The target is a DUF2141 domain-containing protein from the Telluria group.

Target sequence: MHRLALLPALLSSAAASHAADLSIQVDGARGDGGSVKIALFDSADRFLKRPLHSASAPVRDGGATFALKDLAAGQYAIAAYHDANDNGKLDQNMMGIPVEATGFSNDALGNMGPPAFEAARIDLPQGGNAIRITVR

Starting minibinder: GEPTLEEYVQAFLDGRVFGGPPDLVEEFRRDNPREFRRLRRLLRRLRSGRLSRRERRRVERELLRDFREVRREFNDEVADRLFNQ

Every structure and binding outcome here comes from prediction, and nothing has been measured.

Is the p.Asn75Asp mutant predicted to outperform the starting design? No, they perform alike. In binder helix 4, Asn75 hydrogen-bonds to target Gln92, whereas the similarly sized but charged aspartate rests against target Leu90. The backbone bonds from binder Arg68 and Arg72 to Gln92 also disappear. The starting design remains the incumbent.

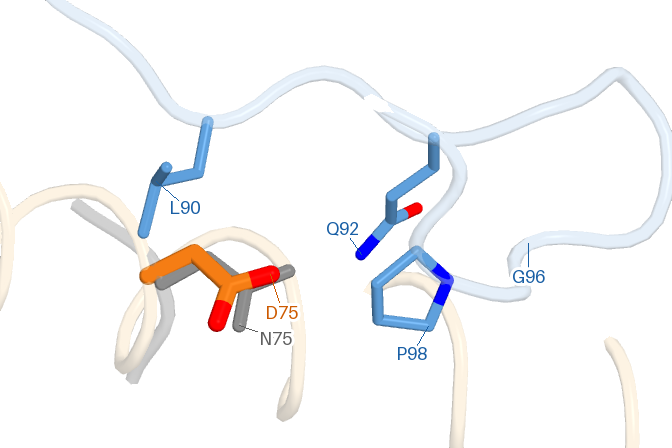
The p.Asn75Asp site near target Leu90, Gln92, Gly96 and Pro98, with the old side chain gray, the new one orange and target residues blue. These views use one predicted model apiece and draw its polar contacts as dashes; the text follows the consensus of the predictions, so the two can differ.

For predicted binding, is p.Gly20Ile with p.Val70Ile an upgrade or a downgrade? A downgrade. Binder loop residue Gly20 grazes target Pro114, and Val70 in helix 4 has no consistent target contact. The mutant cannot be placed reliably on the target. A branched side chain may restrict a loop that needs glycine's flexibility, but neither mutation is tested alone.

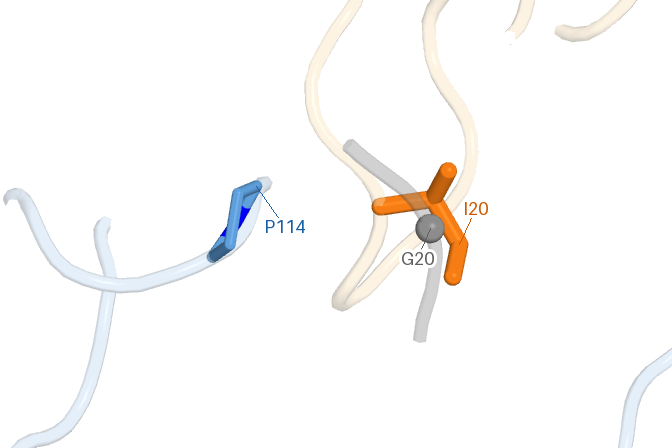
The p.Gly20Ile site with target Pro114.

Assume p.Arg72Ser is introduced. Is binding predicted to drop? No, it stays level, and the incumbent stands. This helix 4 position bonds to target Gln92 through its backbone, which serine can do equally well. Salt bridges from binder Asp23 to target Lys49 and binder Asp76 to target Lys89 vanish without evident cost.

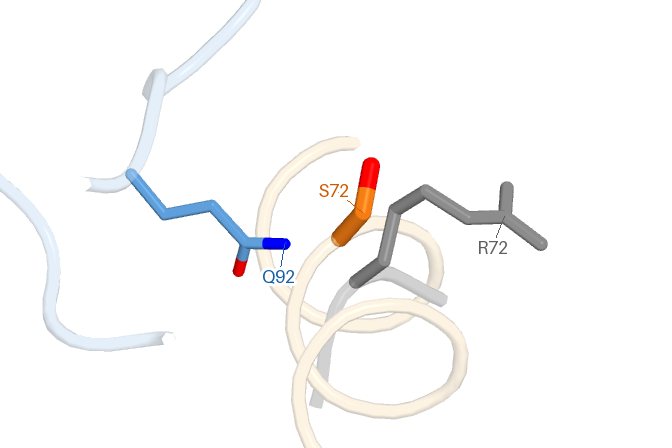
The p.Arg72Ser site with target Gln92.

Is the predicted effect of p.Tyr8His with p.Pro21Asn on affinity positive, negative or null? Strongly positive, and this mutant becomes the incumbent. In binder helix 1, the smaller histidine keeps tyrosine's contact with target Ile97 and adds Met112. In the binder loop, Asn21 keeps proline's contact with target Leu48 and hydrogen-bonds to the backbone of target Phe47, which proline, lacking a donor, cannot do.

Binder Phe18 also settles against target Ala79 and Tyr81, while binder Leu5 and Arg68 release target Met95 and Met94, respectively. The gain belongs to the pair of mutations.

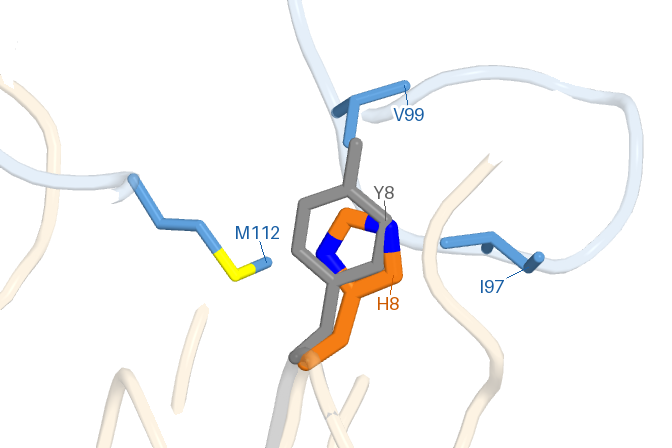
The p.Tyr8His site with target Ile97, Val99 and Met112, the old binder overlaid on the new pose.

Does p.His8Tyr with p.Arg16Glu outperform the incumbent in predicted binding? No, it underperforms badly. Restored to helix 1, tyrosine touches target Ile97 but loses Met112. Binder loop residue Arg16 donates a hydrogen bond to the backbone of target Asn111, while glutamate, whose side chain cannot donate one, only skims that loop. Binder Phe18 leaves target Ala79 and Tyr81 too. Either mutation could be responsible.

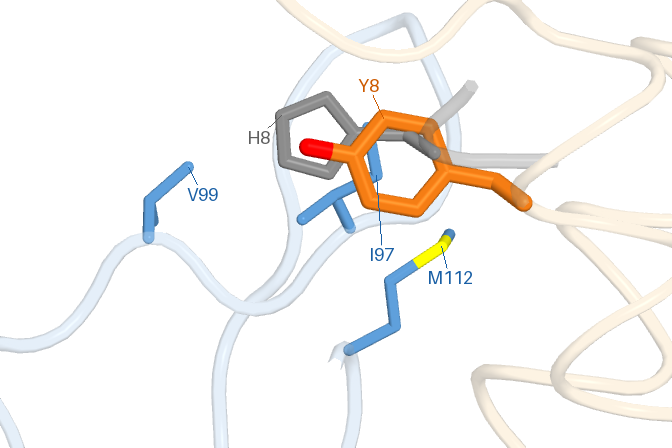
The p.His8Tyr site with target Ile97, Val99 and Met112.

Is p.Arg81Tyr a predicted upgrade or downgrade? A large downgrade. At this position in binder helix 4, both the flexible, charged arginine and the aromatic tyrosine merely brush target Pro51. Binder Phe18 loses target Ala79, and binder Arg68 regains target Met94. These small shifts do not explain so large a fall.

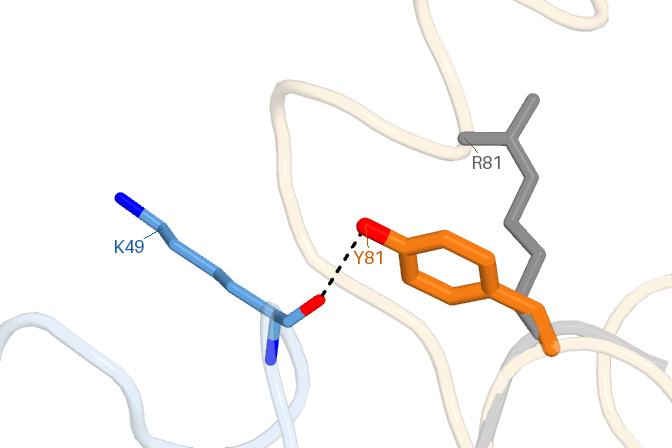
The p.Arg81Tyr site with target Lys49.

Suppose the binder carries p.Pro3Gly. Is binding expected to drop? No, it holds level, so the incumbent stays. Pro3, in the binder's opening loop, lies against target Met112, while glycine only grazes target Ile97. Binder Asn21 moves its hydrogen bond from the backbone of target Phe47 to that of Leu48. The proline contact appears dispensable.

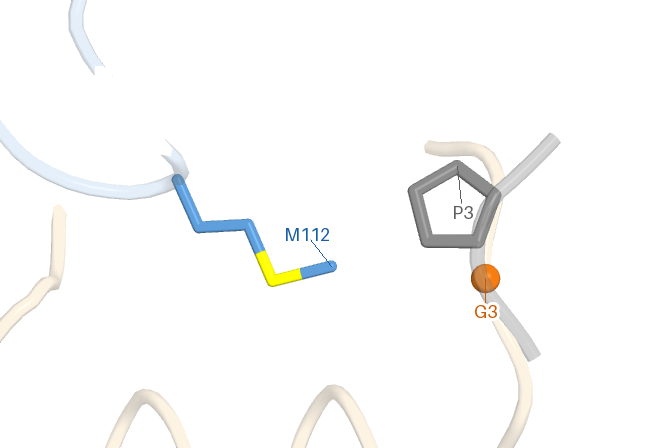
The p.Pro3Gly site with target Met112.

Is the modelled effect of p.Leu64Ile with p.Arg68Gln positive, negative or null? Positive, making this the new incumbent. Both lie in binder helix 4. Leu64 hardly reaches target Gly96 and Ile97, but isoleucine nestles against Met95. Gln68 keeps arginine's backbone bond to target Gln92 and gives up Pro98.

Binder Leu5 also regains target Met95, and binder Phe67 meets target Gly96. A closer nonpolar fit around this methionine-rich loop plausibly helps, though the mutations' shares are unknown.

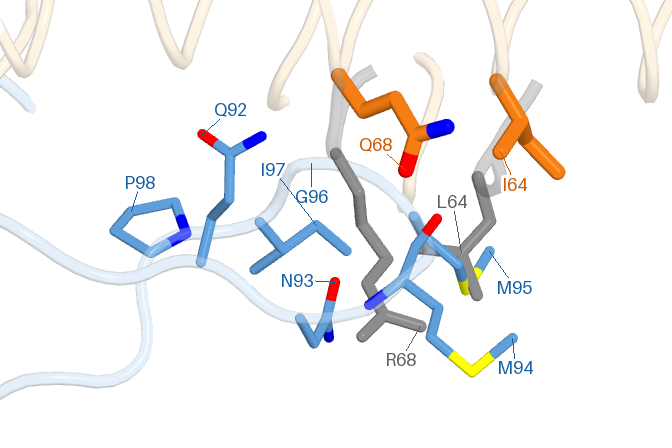
The p.Leu64Ile and p.Arg68Gln sites along the target loop from Gln92 to Pro98.

Is p.Arg72Ala predicted to beat the incumbent? No, they perform alike, and it is not adopted. Alanine suits a helix and preserves the bond from the binder's backbone to target Gln92. As with serine, arginine's length and charge seem unnecessary here.

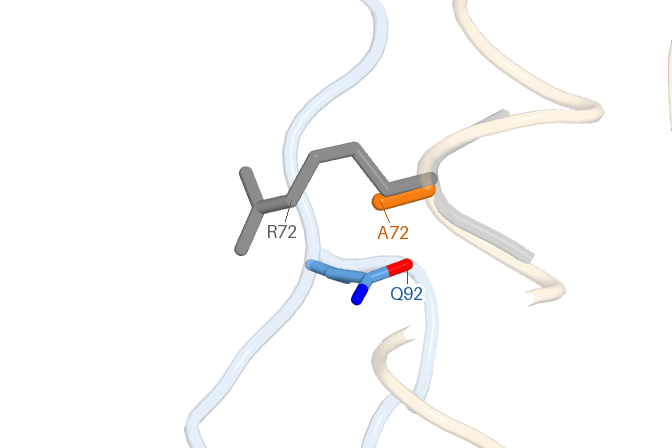
The p.Arg72Ala site with target Gln92.

For computed binding, is p.Phe18Glu an upgrade or a downgrade? A steep downgrade. From its binder loop, Phe18 fits against target Ala79, Tyr81, Leu90, Thr102 and Phe104. Glutamate abandons this largely nonpolar patch, probably because burying a charge there is costly, and only skims target Pro98, Met112 and Gly113. Binder His8 and Ala11 also lose target Met112, and binder Arg16 loses target Asn111.

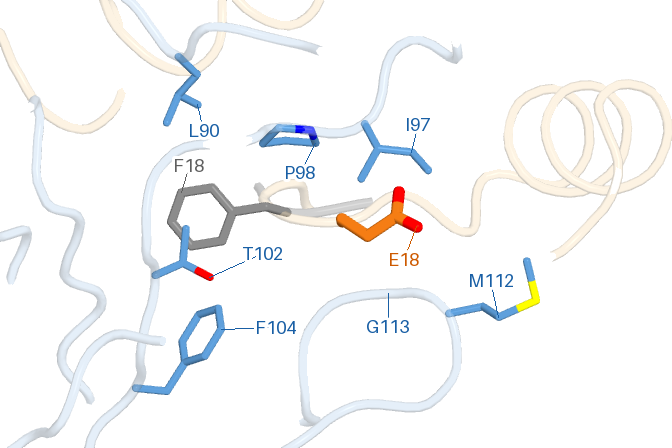
The p.Phe18Glu site with target Leu90, Ile97, Pro98, Thr102, Phe104, Met112 and Gly113.

Assume p.Asn75Asp is introduced into the present incumbent. Is binding predicted to drop? No, it rises, and the mutation is carried forward. Aspartate keeps asparagine's contact with target Leu90 and hydrogen bond to target Gln92, but loses the bond to Leu90's backbone. Binder Gln68 meets target Gly96, and the backbones of binder Gln68 and Arg72 release Gln92.

A charged acceptor may hold Gln92 more firmly. That bond is absent when the same mutation is made, to no benefit, in the starting design, so its value seems to depend on the surroundings.

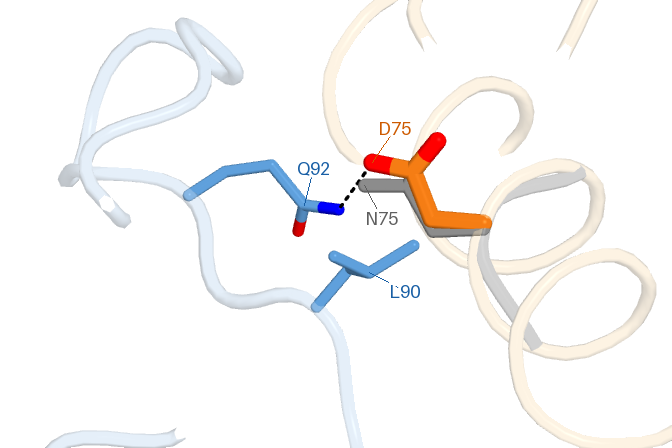
The p.Asn75Asp site with target Leu90 and Gln92.

Is the expected effect of p.Pro3Leu with p.Ala79Gln positive, negative or null? Strongly negative. Unlike proline, leucine in the binder's opening loop finds no lasting target contact. In helix 4, binder Ala79 sits lightly beside target Tyr81, Gly88, Lys89 and Leu90, while the longer glutamine reaches target Lys37 and hydrogen-bonds to target Tyr81 and Asp83.

Meanwhile, binder Leu5 loses target Met95, and binder His8 and Ala11 lose target Met112. The new bonds may come at the expense of helix 1's fit, though either mutation could cause that.

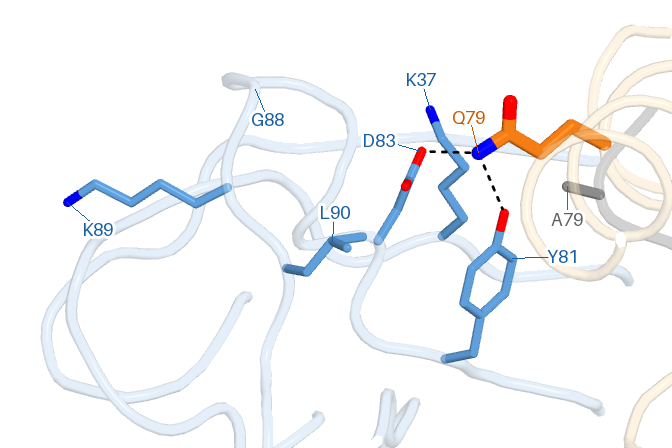
The p.Ala79Gln site with target Lys37, Tyr81, Asp83, Gly88, Lys89 and Leu90.

Does p.Ala79Met outperform the incumbent in the predictions? No, it underperforms. Methionine presses on target Tyr81 and Leu90, which alanine only brushes, but binder Val78 loses Leu90 and binder Leu5 loses target Ile97. Even nonpolar bulk here seems to displace neighbouring contacts.

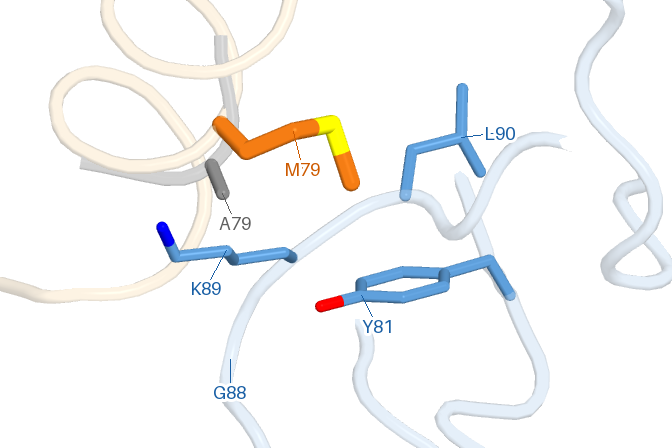
The p.Ala79Met site with target Tyr81, Gly88, Lys89 and Leu90.

Is p.Pro3Lys an upgrade or a downgrade for predicted binding? A large downgrade. Lysine keeps proline's contact with target Met112, although binder Leu5 loses target Ile97. Since glycine is tolerated, a long, charged side chain may be the trouble, but the contacts say little about why.

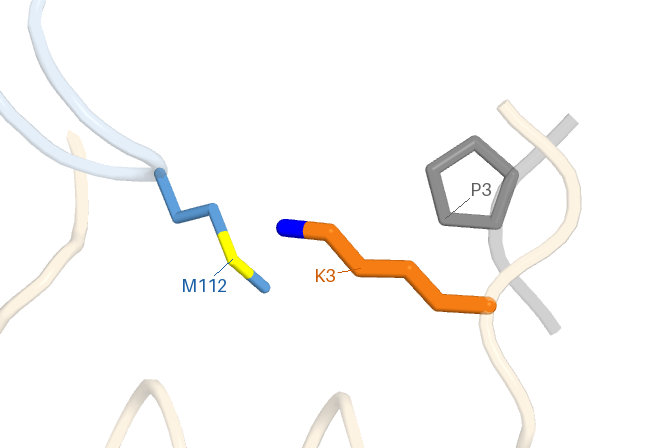
The p.Pro3Lys site with target Met112.

Suppose p.Ile64Met and p.Ala79Ile are introduced together. Is binding predicted to drop? Yes, it drops. In binder helix 4, Met64 touches target Met95 just as isoleucine does. Ile79 bears on target Tyr81, Lys89 and Leu90 more than alanine does, while binder Val78 loses Leu90, binder Leu5 loses target Ile97 and binder Phe18 loses target Ala79. The resemblance to p.Ala79Met suggests crowding, without clearing Met64.

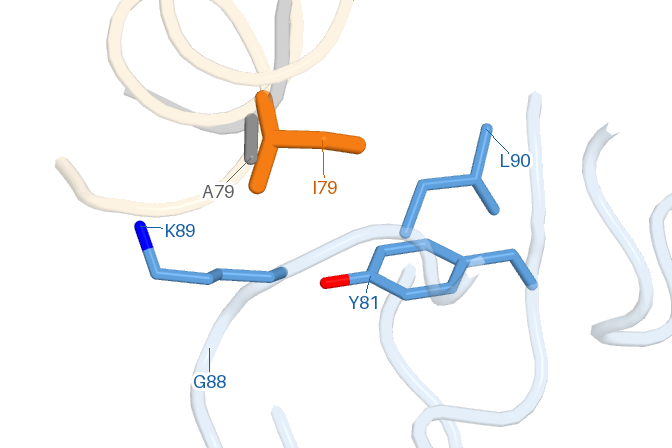
The p.Ala79Ile site with target Tyr81, Gly88, Lys89 and Leu90.

Is the computed effect of p.Glu7Ile with p.Phe83Met positive, negative or null? Strongly negative, with no trustworthy placement of the mutant. Glu7 in binder helix 1 only grazes target Met112, whereas Phe83 in helix 4 covers target strand residues Lys37, Ile38, Ala39, Ala79 and Tyr81. Trading that flat ring for a flexible chain is the likelier cause, though it is not tested separately.

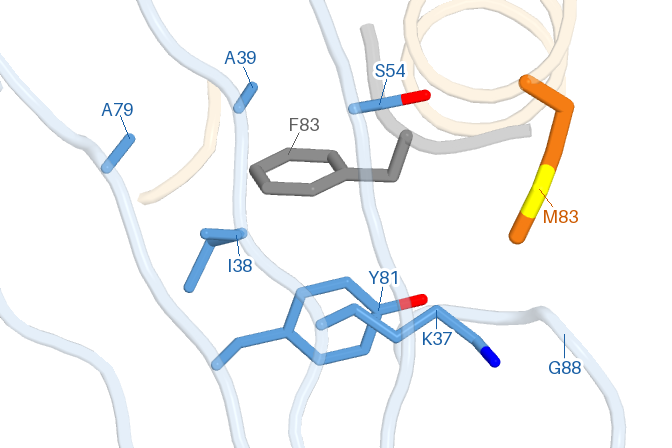
The p.Phe83Met site with target Lys37, Ile38, Ala39, Ala79 and Tyr81, the mutant overlaid on the earlier design's pose.

Is p.Asp23Asn with p.Asp76Glu predicted to outperform the incumbent? No, it falls far short. In binder helix 2, neutral asparagine still touches target Lys49 but forfeits aspartate's salt bridge. In helix 4, the longer glutamate forms a bridge to target Lys89, which Asp76 scarcely reaches.

Binder Arg16 and Asn21 also lose their bonds to the backbones of target Asn111 and Phe47. Those losses may matter more than the exchange of bridges, since p.Arg72Ser sheds the Lys49 bridge harmlessly.

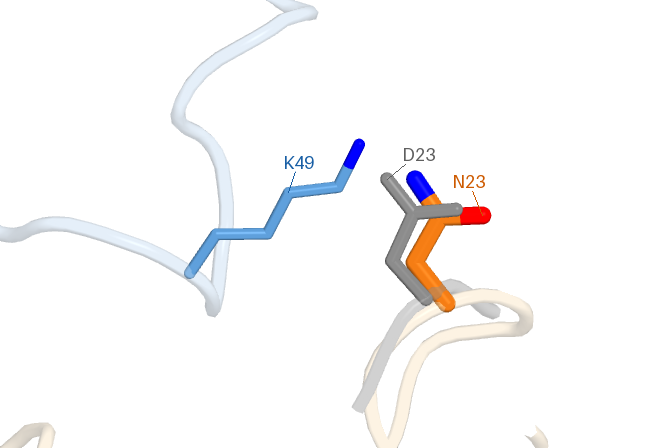
The p.Asp23Asn site with target Lys49.

For predicted binding, is p.Asn84Ile an upgrade or a downgrade? Neither, it is a sideways move and is not kept. In the binder's tail, asparagine hydrogen-bonds to the backbone of target Gly88. Isoleucine instead leans on target Ser54 and bonds through its own backbone to target Lys37, while binder Gln85 loses target Pro51. The exchanges apparently balance.

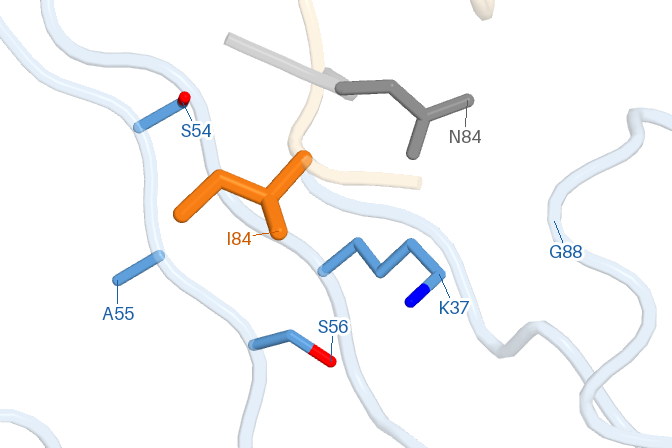
The p.Asn84Ile site with target Lys37, Ser54, Ala55, Ser56 and Gly88.

Which design comes out best? The one carrying p.Tyr8His, p.Pro21Asn, p.Leu64Ile, p.Arg68Gln and p.Asn75Asp, which has a confidently modelled interface and is predicted to bind far better than the start.

Final minibinder: GEPTLEEHVQAFLDGRVFGGNPDLVEEFRRDNPREFRRLRRLLRRLRSGRLSRRERRRVERELIRDFQEVRREFDDEVADRLFNQ

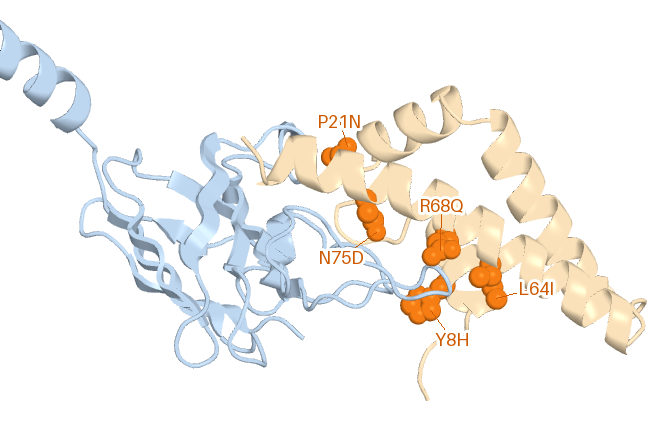
The final complex, with the target pale blue, the binder pale orange and side chains that differ from the start as orange spheres.

What does this target want from a binder? The predictions favor aromatic rings on its strands: binder Phe18 against target Tyr81, Leu90 and Phe104, and, less directly tested, binder Phe83 over target Lys37 to Ala39. They also favor close coverage of target Met95, Ile97 and Met112 by binder Leu5, His8, Ala11 and Ile64.

Around these, the favored designs have donors at binder Arg16 and Asn21 for the target backbone at Asn111 and Phe47, and an acceptor at binder Asp75 for target Gln92, alongside Gln68. Binder positions 72 and 84 tolerate the changes tried. The predictions argue against glutamate at binder position 18, lysine at 3, tyrosine at 81 and bulk at 79, where every larger residue tried adds contacts yet belongs to a poorer mutant.